# Shaping a Helical Minibinder for an AfsR/SARP Family Regulator

One histidine in this target meets the binder in two ways at once: an acidic side chain hydrogen-bonds to it, and an aromatic ring lies against it. Around it, the target's helices offer a mixed surface of leucines, methionine and isoleucine, broken up by charged and polar groups. A binder here has to satisfy both characters. The target is an AfsR/SARP family transcriptional regulator from Micromonosporaceae, and the binder is a minibinder of 70 residues.

Target sequence: MQRCDSHYSLDVPDESVDERLFRTEYTAAAQLAENGDPAEASMRLRHALRLWRGNALEGIGSDQLVGEATRLDEIRMHALEQLVNWEFAEGRYHKMIPDLCLWSDTYPHNEHLHARLAEALHHASRTAEALEVLRQLHHRLDRELGIRPGPVVLNLEAQLRRPTPTSAPGSPVDLAALKDIHATLANLTETMQALIKDVPALSRADSHRLSDKV

Starting binder sequence: SSSDMEVVEYYFSKMLESYERGNKYLLGRYFDELFSFVFQRLLEVPDLEEFEEKYAQLMEVKRAAERLLQ

The histidine is the target's H182, met by E9 and F12 on the binder's helix 1. Binder helix 2 carries L34, against the target's L185, and R41, which pairs with the target's E34. Binder helix 3 adds more nonpolar contacts, including L68 against the target's L178. Structures and effects on binding alike are computed, the latter from the way a structure prediction model scores the interface; nothing here is measured.

Each step below edits the incumbent, the best design so far. The first incumbent is the starting design.

## L34D

This edit puts an aspartate in place of a leucine on binder helix 2. The predicted effect is strongly negative, and the starting design remains the incumbent. L34 lies against the target's L185, one nonpolar side chain against another. With D34 the model no longer settles on a reliable placement of the binder, so no new contacts can be read. A likely reason is that a charged carboxylate is a poor partner for a leucine.

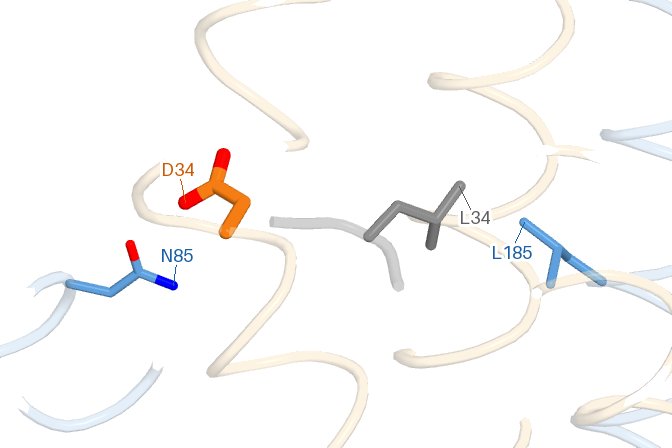
Close-up of L34D, with the variant laid onto the earlier design's pose: old side chain gray, new one orange, target residues N85 and L185 blue. In every panel, a dashed line is a polar contact in that particular model; the text counts only contacts that most of the models share.

## M59Q

Here a methionine on binder helix 3 becomes glutamine. The predicted effect is neutral, and the incumbent is kept. M59 has no lasting contact with the target, and Q59 only grazes the target's E74. Elsewhere, the binder's Y25 comes to rest against the target's E119. Since the side chain does little at the interface before or after, a flat result is unsurprising.

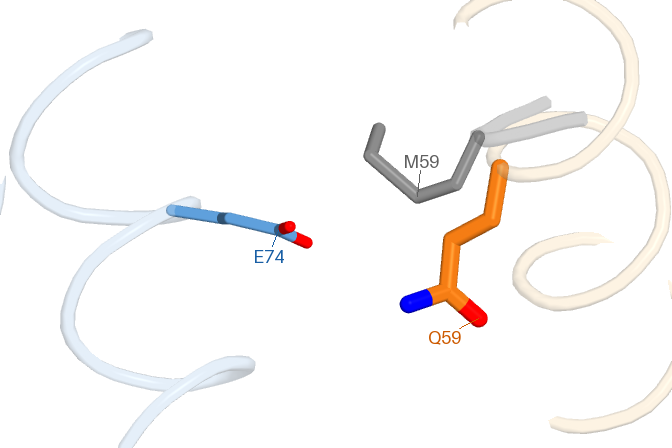
Close-up of M59Q, with the target's E74.

## Y25F and Y55M

Two tyrosines change together: Y25 on helix 2 becomes phenylalanine, and Y55 on helix 3 becomes methionine. Their joint predicted effect is negative, so the incumbent stands. Y25 hydrogen-bonds to the target's E119 and lies against N155, L156 and Q159, whereas F25 holds none of these. Y55 has only a light touch on the target's R71 and E74, and M55 loses it.

The whole pose also shifts, and the binder's R41 gives up its salt bridge with the target's E34. Losing the Y25 hydroxyl, which can hydrogen-bond, may contribute, but the pairing leaves the blame unassigned.

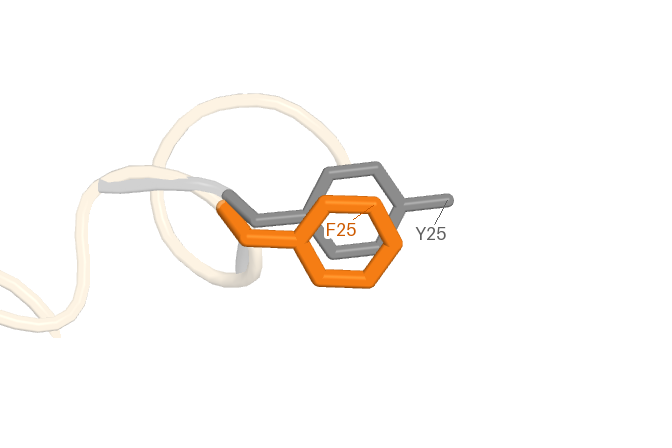
Close-up of Y25F, with the old binder laid onto the new pose and no target residue close enough to be drawn.

## Y25K and L43I

Position 25 now takes a lysine, while L43, also on helix 2, becomes isoleucine. The prediction is again negative for the pair, and the incumbent does not change. K25 keeps none of the tyrosine's contacts with the target's E119, N155, L156 and Q159. I43 still meets the target's Y26 and adds R23.

As in the previous step, the binder's R41 loses its salt bridge with the target's E34, and R29 loses its hydrogen bond to N85. A positive charge near E119 might look promising, yet the model finds no steady contact for it. The two edits cannot be separated here.

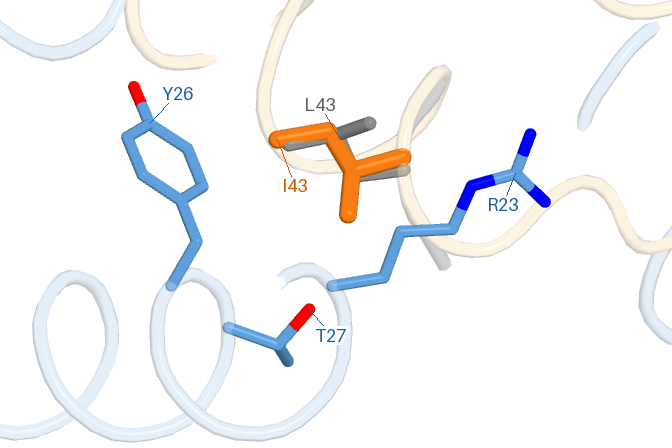
Close-up of L43I, with the target's R23, Y26 and T27.

## L48F and K54E

Both edits fall on binder helix 3: a leucine grows into phenylalanine, and a lysine becomes glutamate. Together they have a negative predicted effect, and the starting design is still the incumbent. F48 gains contact with the target's R23 and R71, where L48 has none. E54 keeps the target's L188 and M192 but drops T191.

Around them, contacts are traded rather than simply lost. The binder's F51 moves from the target's R23 to L195, while M15 leaves L178. This exchange does not explain the result, nor does it show which edit matters more.

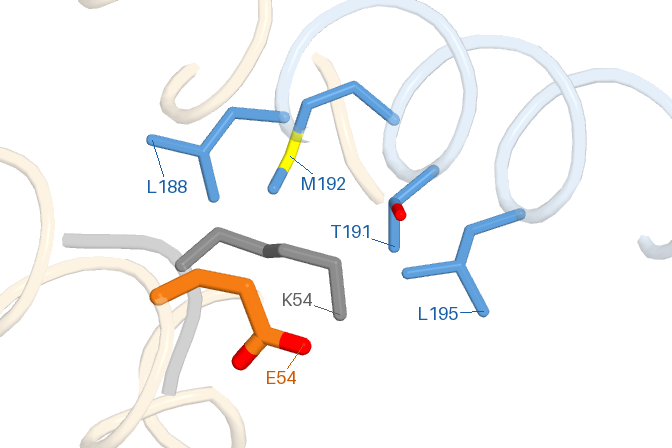
Close-up of K54E, with the target's L188, T191, M192 and L195.

## N23I

This edit swaps a polar asparagine for isoleucine in the loop between binder helices 1 and 2. The predicted effect is negative by a large margin, and the incumbent holds. N23 makes only slight contact with the target's Q159, and with I23 the model gives no dependable placement at all. So small a contact cannot account for so large a loss, and the cause stays open.

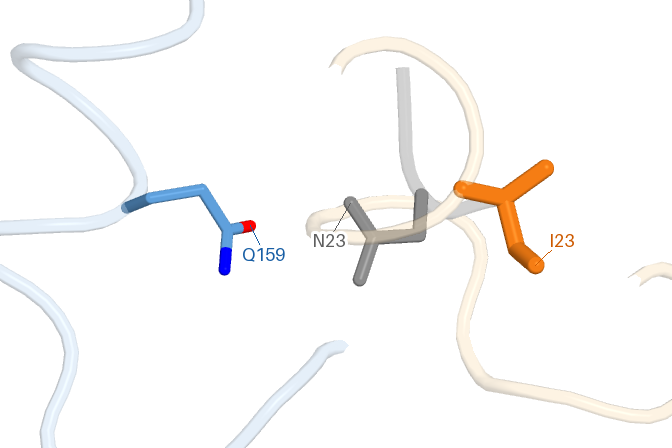
Close-up of N23I, with the variant laid onto the earlier design's pose and the target's Q159.

## L68W

Near the end of helix 3, a leucine becomes the much larger tryptophan. The model predicts a negative effect, so the edit is not carried forward. L68 rests against the target's D174 and L178. W68 keeps L178, leaves D174, and reaches A177 and I181.

The added reach comes with losses elsewhere: the binder's A64 no longer touches I181, and R29 loses its hydrogen bond to N85. Perhaps the larger ring disturbs neighbours that the leucine leaves in place.

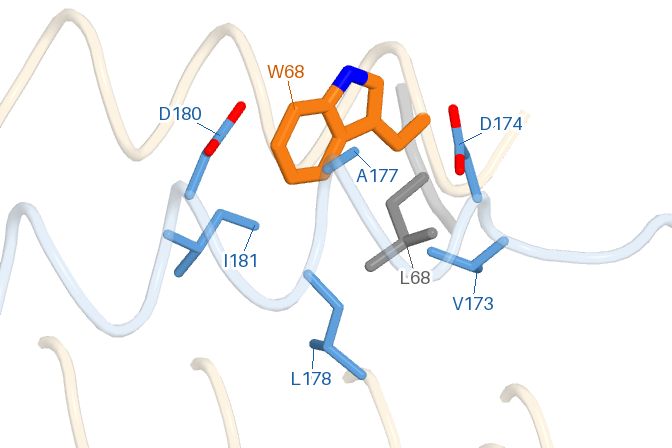
Close-up of L68W, with the target's D174, A177, L178 and I181.

## E9D and Y19F

Two helix 1 edits arrive together: glutamate 9 shortens to aspartate, and tyrosine 19 loses its hydroxyl to become phenylalanine. Their combined predicted effect is positive, and the double variant becomes the new incumbent. D9 keeps the hydrogen bond to the target's H182. F19 keeps its contacts with the target's G170, D174, L175 and L178, but gives up the side-chain hydrogen bonds to the backbone of G170, S171 and L175.

The binder's F12 also gains K179, and F51 gains R71. The design improves despite losing hydrogen bonds, and this step alone cannot say which edit is responsible.

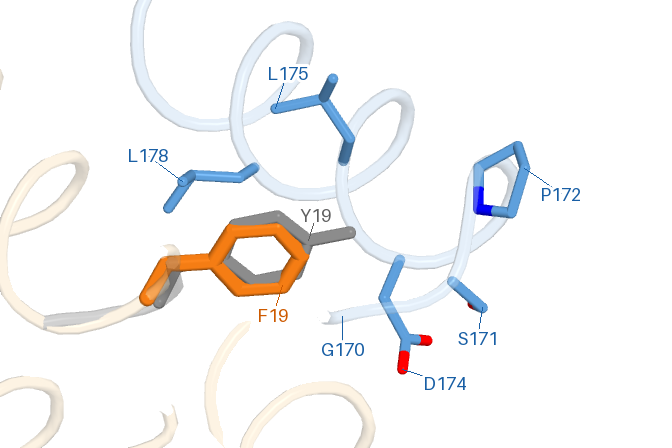
Close-up of Y19F, with the target's G170, S171, D174, L175 and L178.

## F19Y

This edit restores the tyrosine at position 19 while leaving D9 in place. The predicted effect is negative, and the incumbent keeps F19. Y19 recovers its hydrogen bonds to the backbone of the target's G170, S171 and L175, with the same packing as before.

This isolates the position: with D9 present, phenylalanine is favored over tyrosine. One possible reading is that burying the polar hydroxyl costs more than its hydrogen bonds repay.

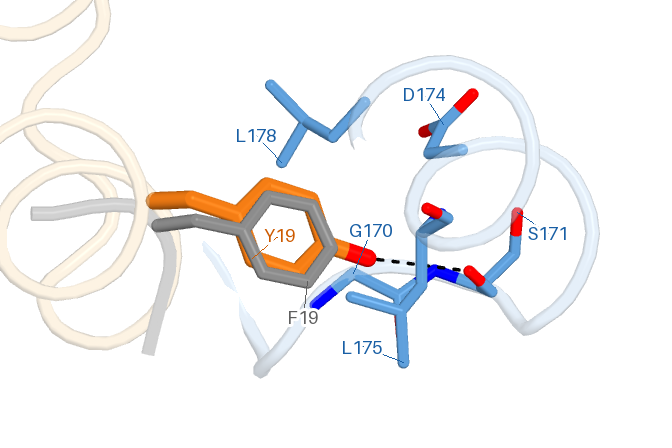
Close-up of F19Y, with the target's G170, S171, D174, L175 and L178.

## L68F

Position 68 is tried with phenylalanine, an aromatic ring smaller than tryptophan. Again the prediction is negative, and L68 stays in the incumbent. F68 touches the same target residues as the leucine, D174 and L178. What changes is nearby: the binder's M15 loses L178, and A64 loses I181. As with tryptophan, the bulk of a ring may unsettle its surroundings.

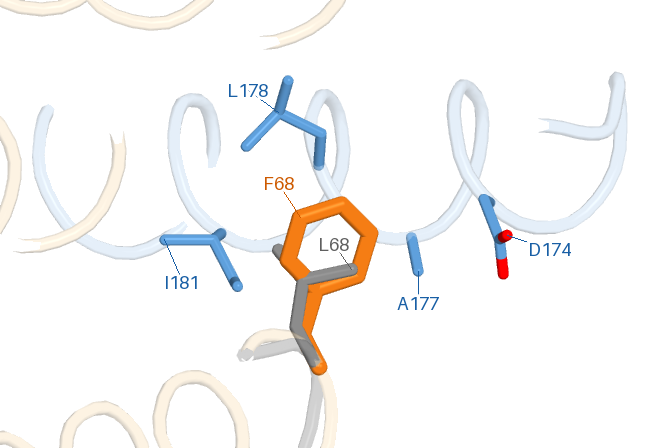
Close-up of L68F, with the target's D174, A177, L178 and I181.

## Y25F and F51I

Y25F returns, now joined by a change from phenylalanine to isoleucine at position 51 on helix 3. The predicted effect of the pair is strongly negative, and the incumbent is unchanged. F25 again loses the hydrogen bond to the target's E119 and the contacts with L156 and Q159. I51 loses the target's R23 and R71, which F51 holds.

The salt bridge from the binder's R41 to the target's E34 disappears too. The smaller, non-aromatic side chain at 51 may reach less of the target, but the shares of the two edits remain unknown.

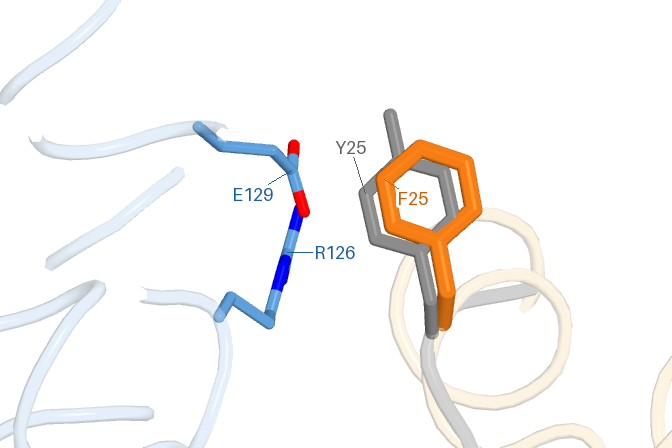
Close-up of Y25F, with the old binder laid onto the new pose and the target's R126 and E129.

## Y11L and V45A

A helix 1 tyrosine becomes leucine, and a valine in the loop after helix 2 shrinks to alanine. Together they bring a large negative predicted effect, and the incumbent stays. Position 11 has no steady contact with the target in either form. V45 lies against the target's M192, while A45 only brushes M192 and R23.

Alanine's smaller nonpolar surface fits that weakening. It does not clearly explain the size of the drop, and the role of Y11 cannot be read from the contacts.

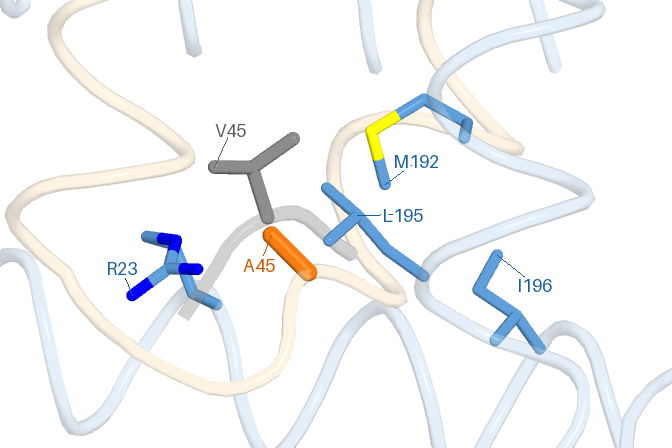
Close-up of V45A, with the target's R23, M192, L195 and I196.

## F12L and R41E

One edit replaces the helix 1 phenylalanine beside the target's histidine with leucine; the other reverses a charge on helix 2. The predicted effect is heavily negative, so neither is carried forward. F12 spans the target's L178, K179 and H182, while L12 keeps only H182. R41 forms a salt bridge with the target's E34; E41 cannot, and has only faint contact with M192 and I196.

The binder's S36 gains a hydrogen bond to Q82, without rescuing the design. Placing a negative charge where a positive one paired with E34 is a plausible part of the loss, though F12L may share it.

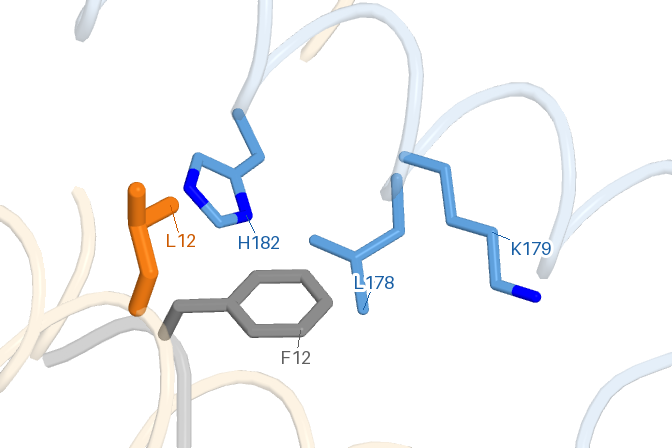
Close-up of F12L, with the target's L178, K179 and H182.

## E52G

On helix 3, glutamate 52 is cut back to glycine. The model expects a negative effect, and the incumbent retains E52. That glutamate forms a salt bridge with the target's R71, and G52 has no side chain with which to replace it. The binder's Y55 also loses its hydrogen bond to the target's E74. The missing charge pair is the likely reason.

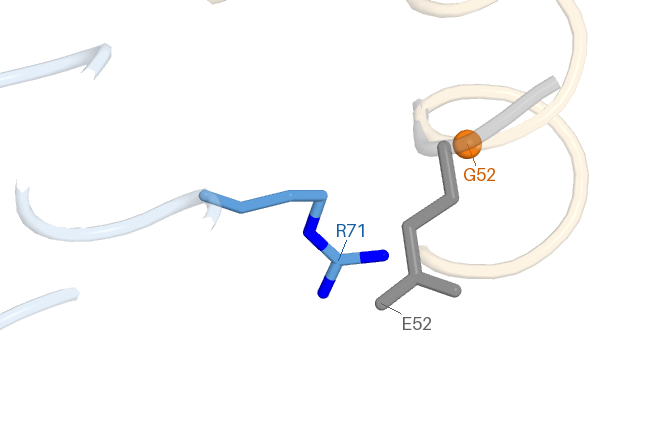
Close-up of E52G, with the target's R71.

## E44Q

Toward the end of helix 2, glutamate 44 becomes glutamine, similar in size but uncharged. The predicted effect is positive, and the variant becomes the incumbent. Q44 keeps the contacts with the target's T27 and I196, and the binder's Q40 gains a hydrogen bond to T27. In the starting design, E44 lies near the target's E34, another negative charge, so relief of repulsion is a reasonable inference.

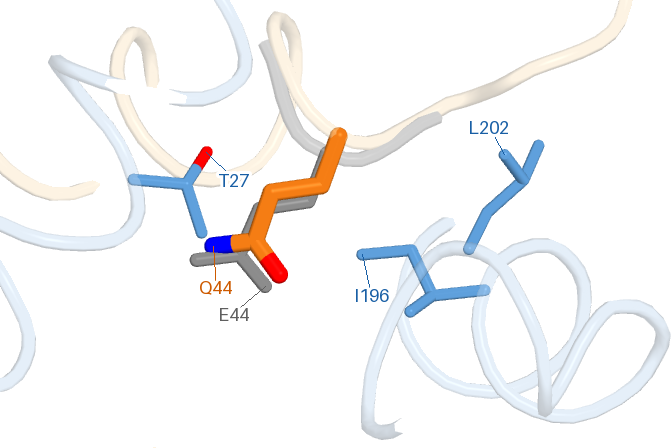
Close-up of E44Q, with the target's T27, I196 and L202.

## The final design

The last incumbent is the best design overall. It carries E9D, Y19F and E44Q, and its predicted improvement over the start is large.

Final binder sequence: SSSDMEVVDYYFSKMLESFERGNKYLLGRYFDELFSFVFQRLLQVPDLEEFEEKYAQLMEVKRAAERLLQ

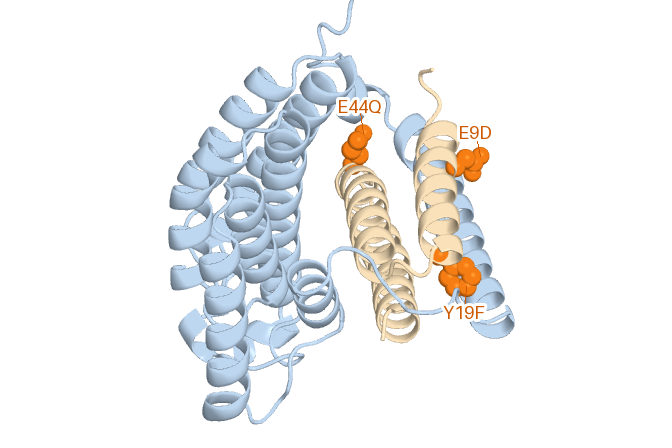
The whole final complex, with the target pale blue, the binder pale orange and the side chains that differ from the start shown as orange spheres.

## What this target wants from a binder

The predictions favor a nonpolar core with charges matched at its edges. Binder position 34 wants a nonpolar side chain against the target's L185, and aspartate there is strongly disfavored. Position 68 favors leucine over either larger aromatic tried. Position 19 favors phenylalanine over tyrosine when D9 is present, a reminder that extra hydrogen bonds do not guarantee a better prediction.

Charge needs a partner. E52 suits the target's R71, while neutral glutamine at 44 is better than glutamate near E34. R41 also appears valuable opposite E34, although its reversal is tested only alongside F12L.

Other lessons are less certain. Tyrosine at 25 looks worth keeping, since each replacement loses its contacts, but every trial there includes a second edit. The same caution applies to F12, V45 and F51. Aspartate at 9 keeps the bond to H182, yet its own benefit is never isolated. N23 is best left alone, for reasons the contacts do not reveal, while position 59 tolerates a polar change. Above all, the predictions advise against burying a charge in the nonpolar core, adding bulk at 68, or removing the charge partners of R71 and E34.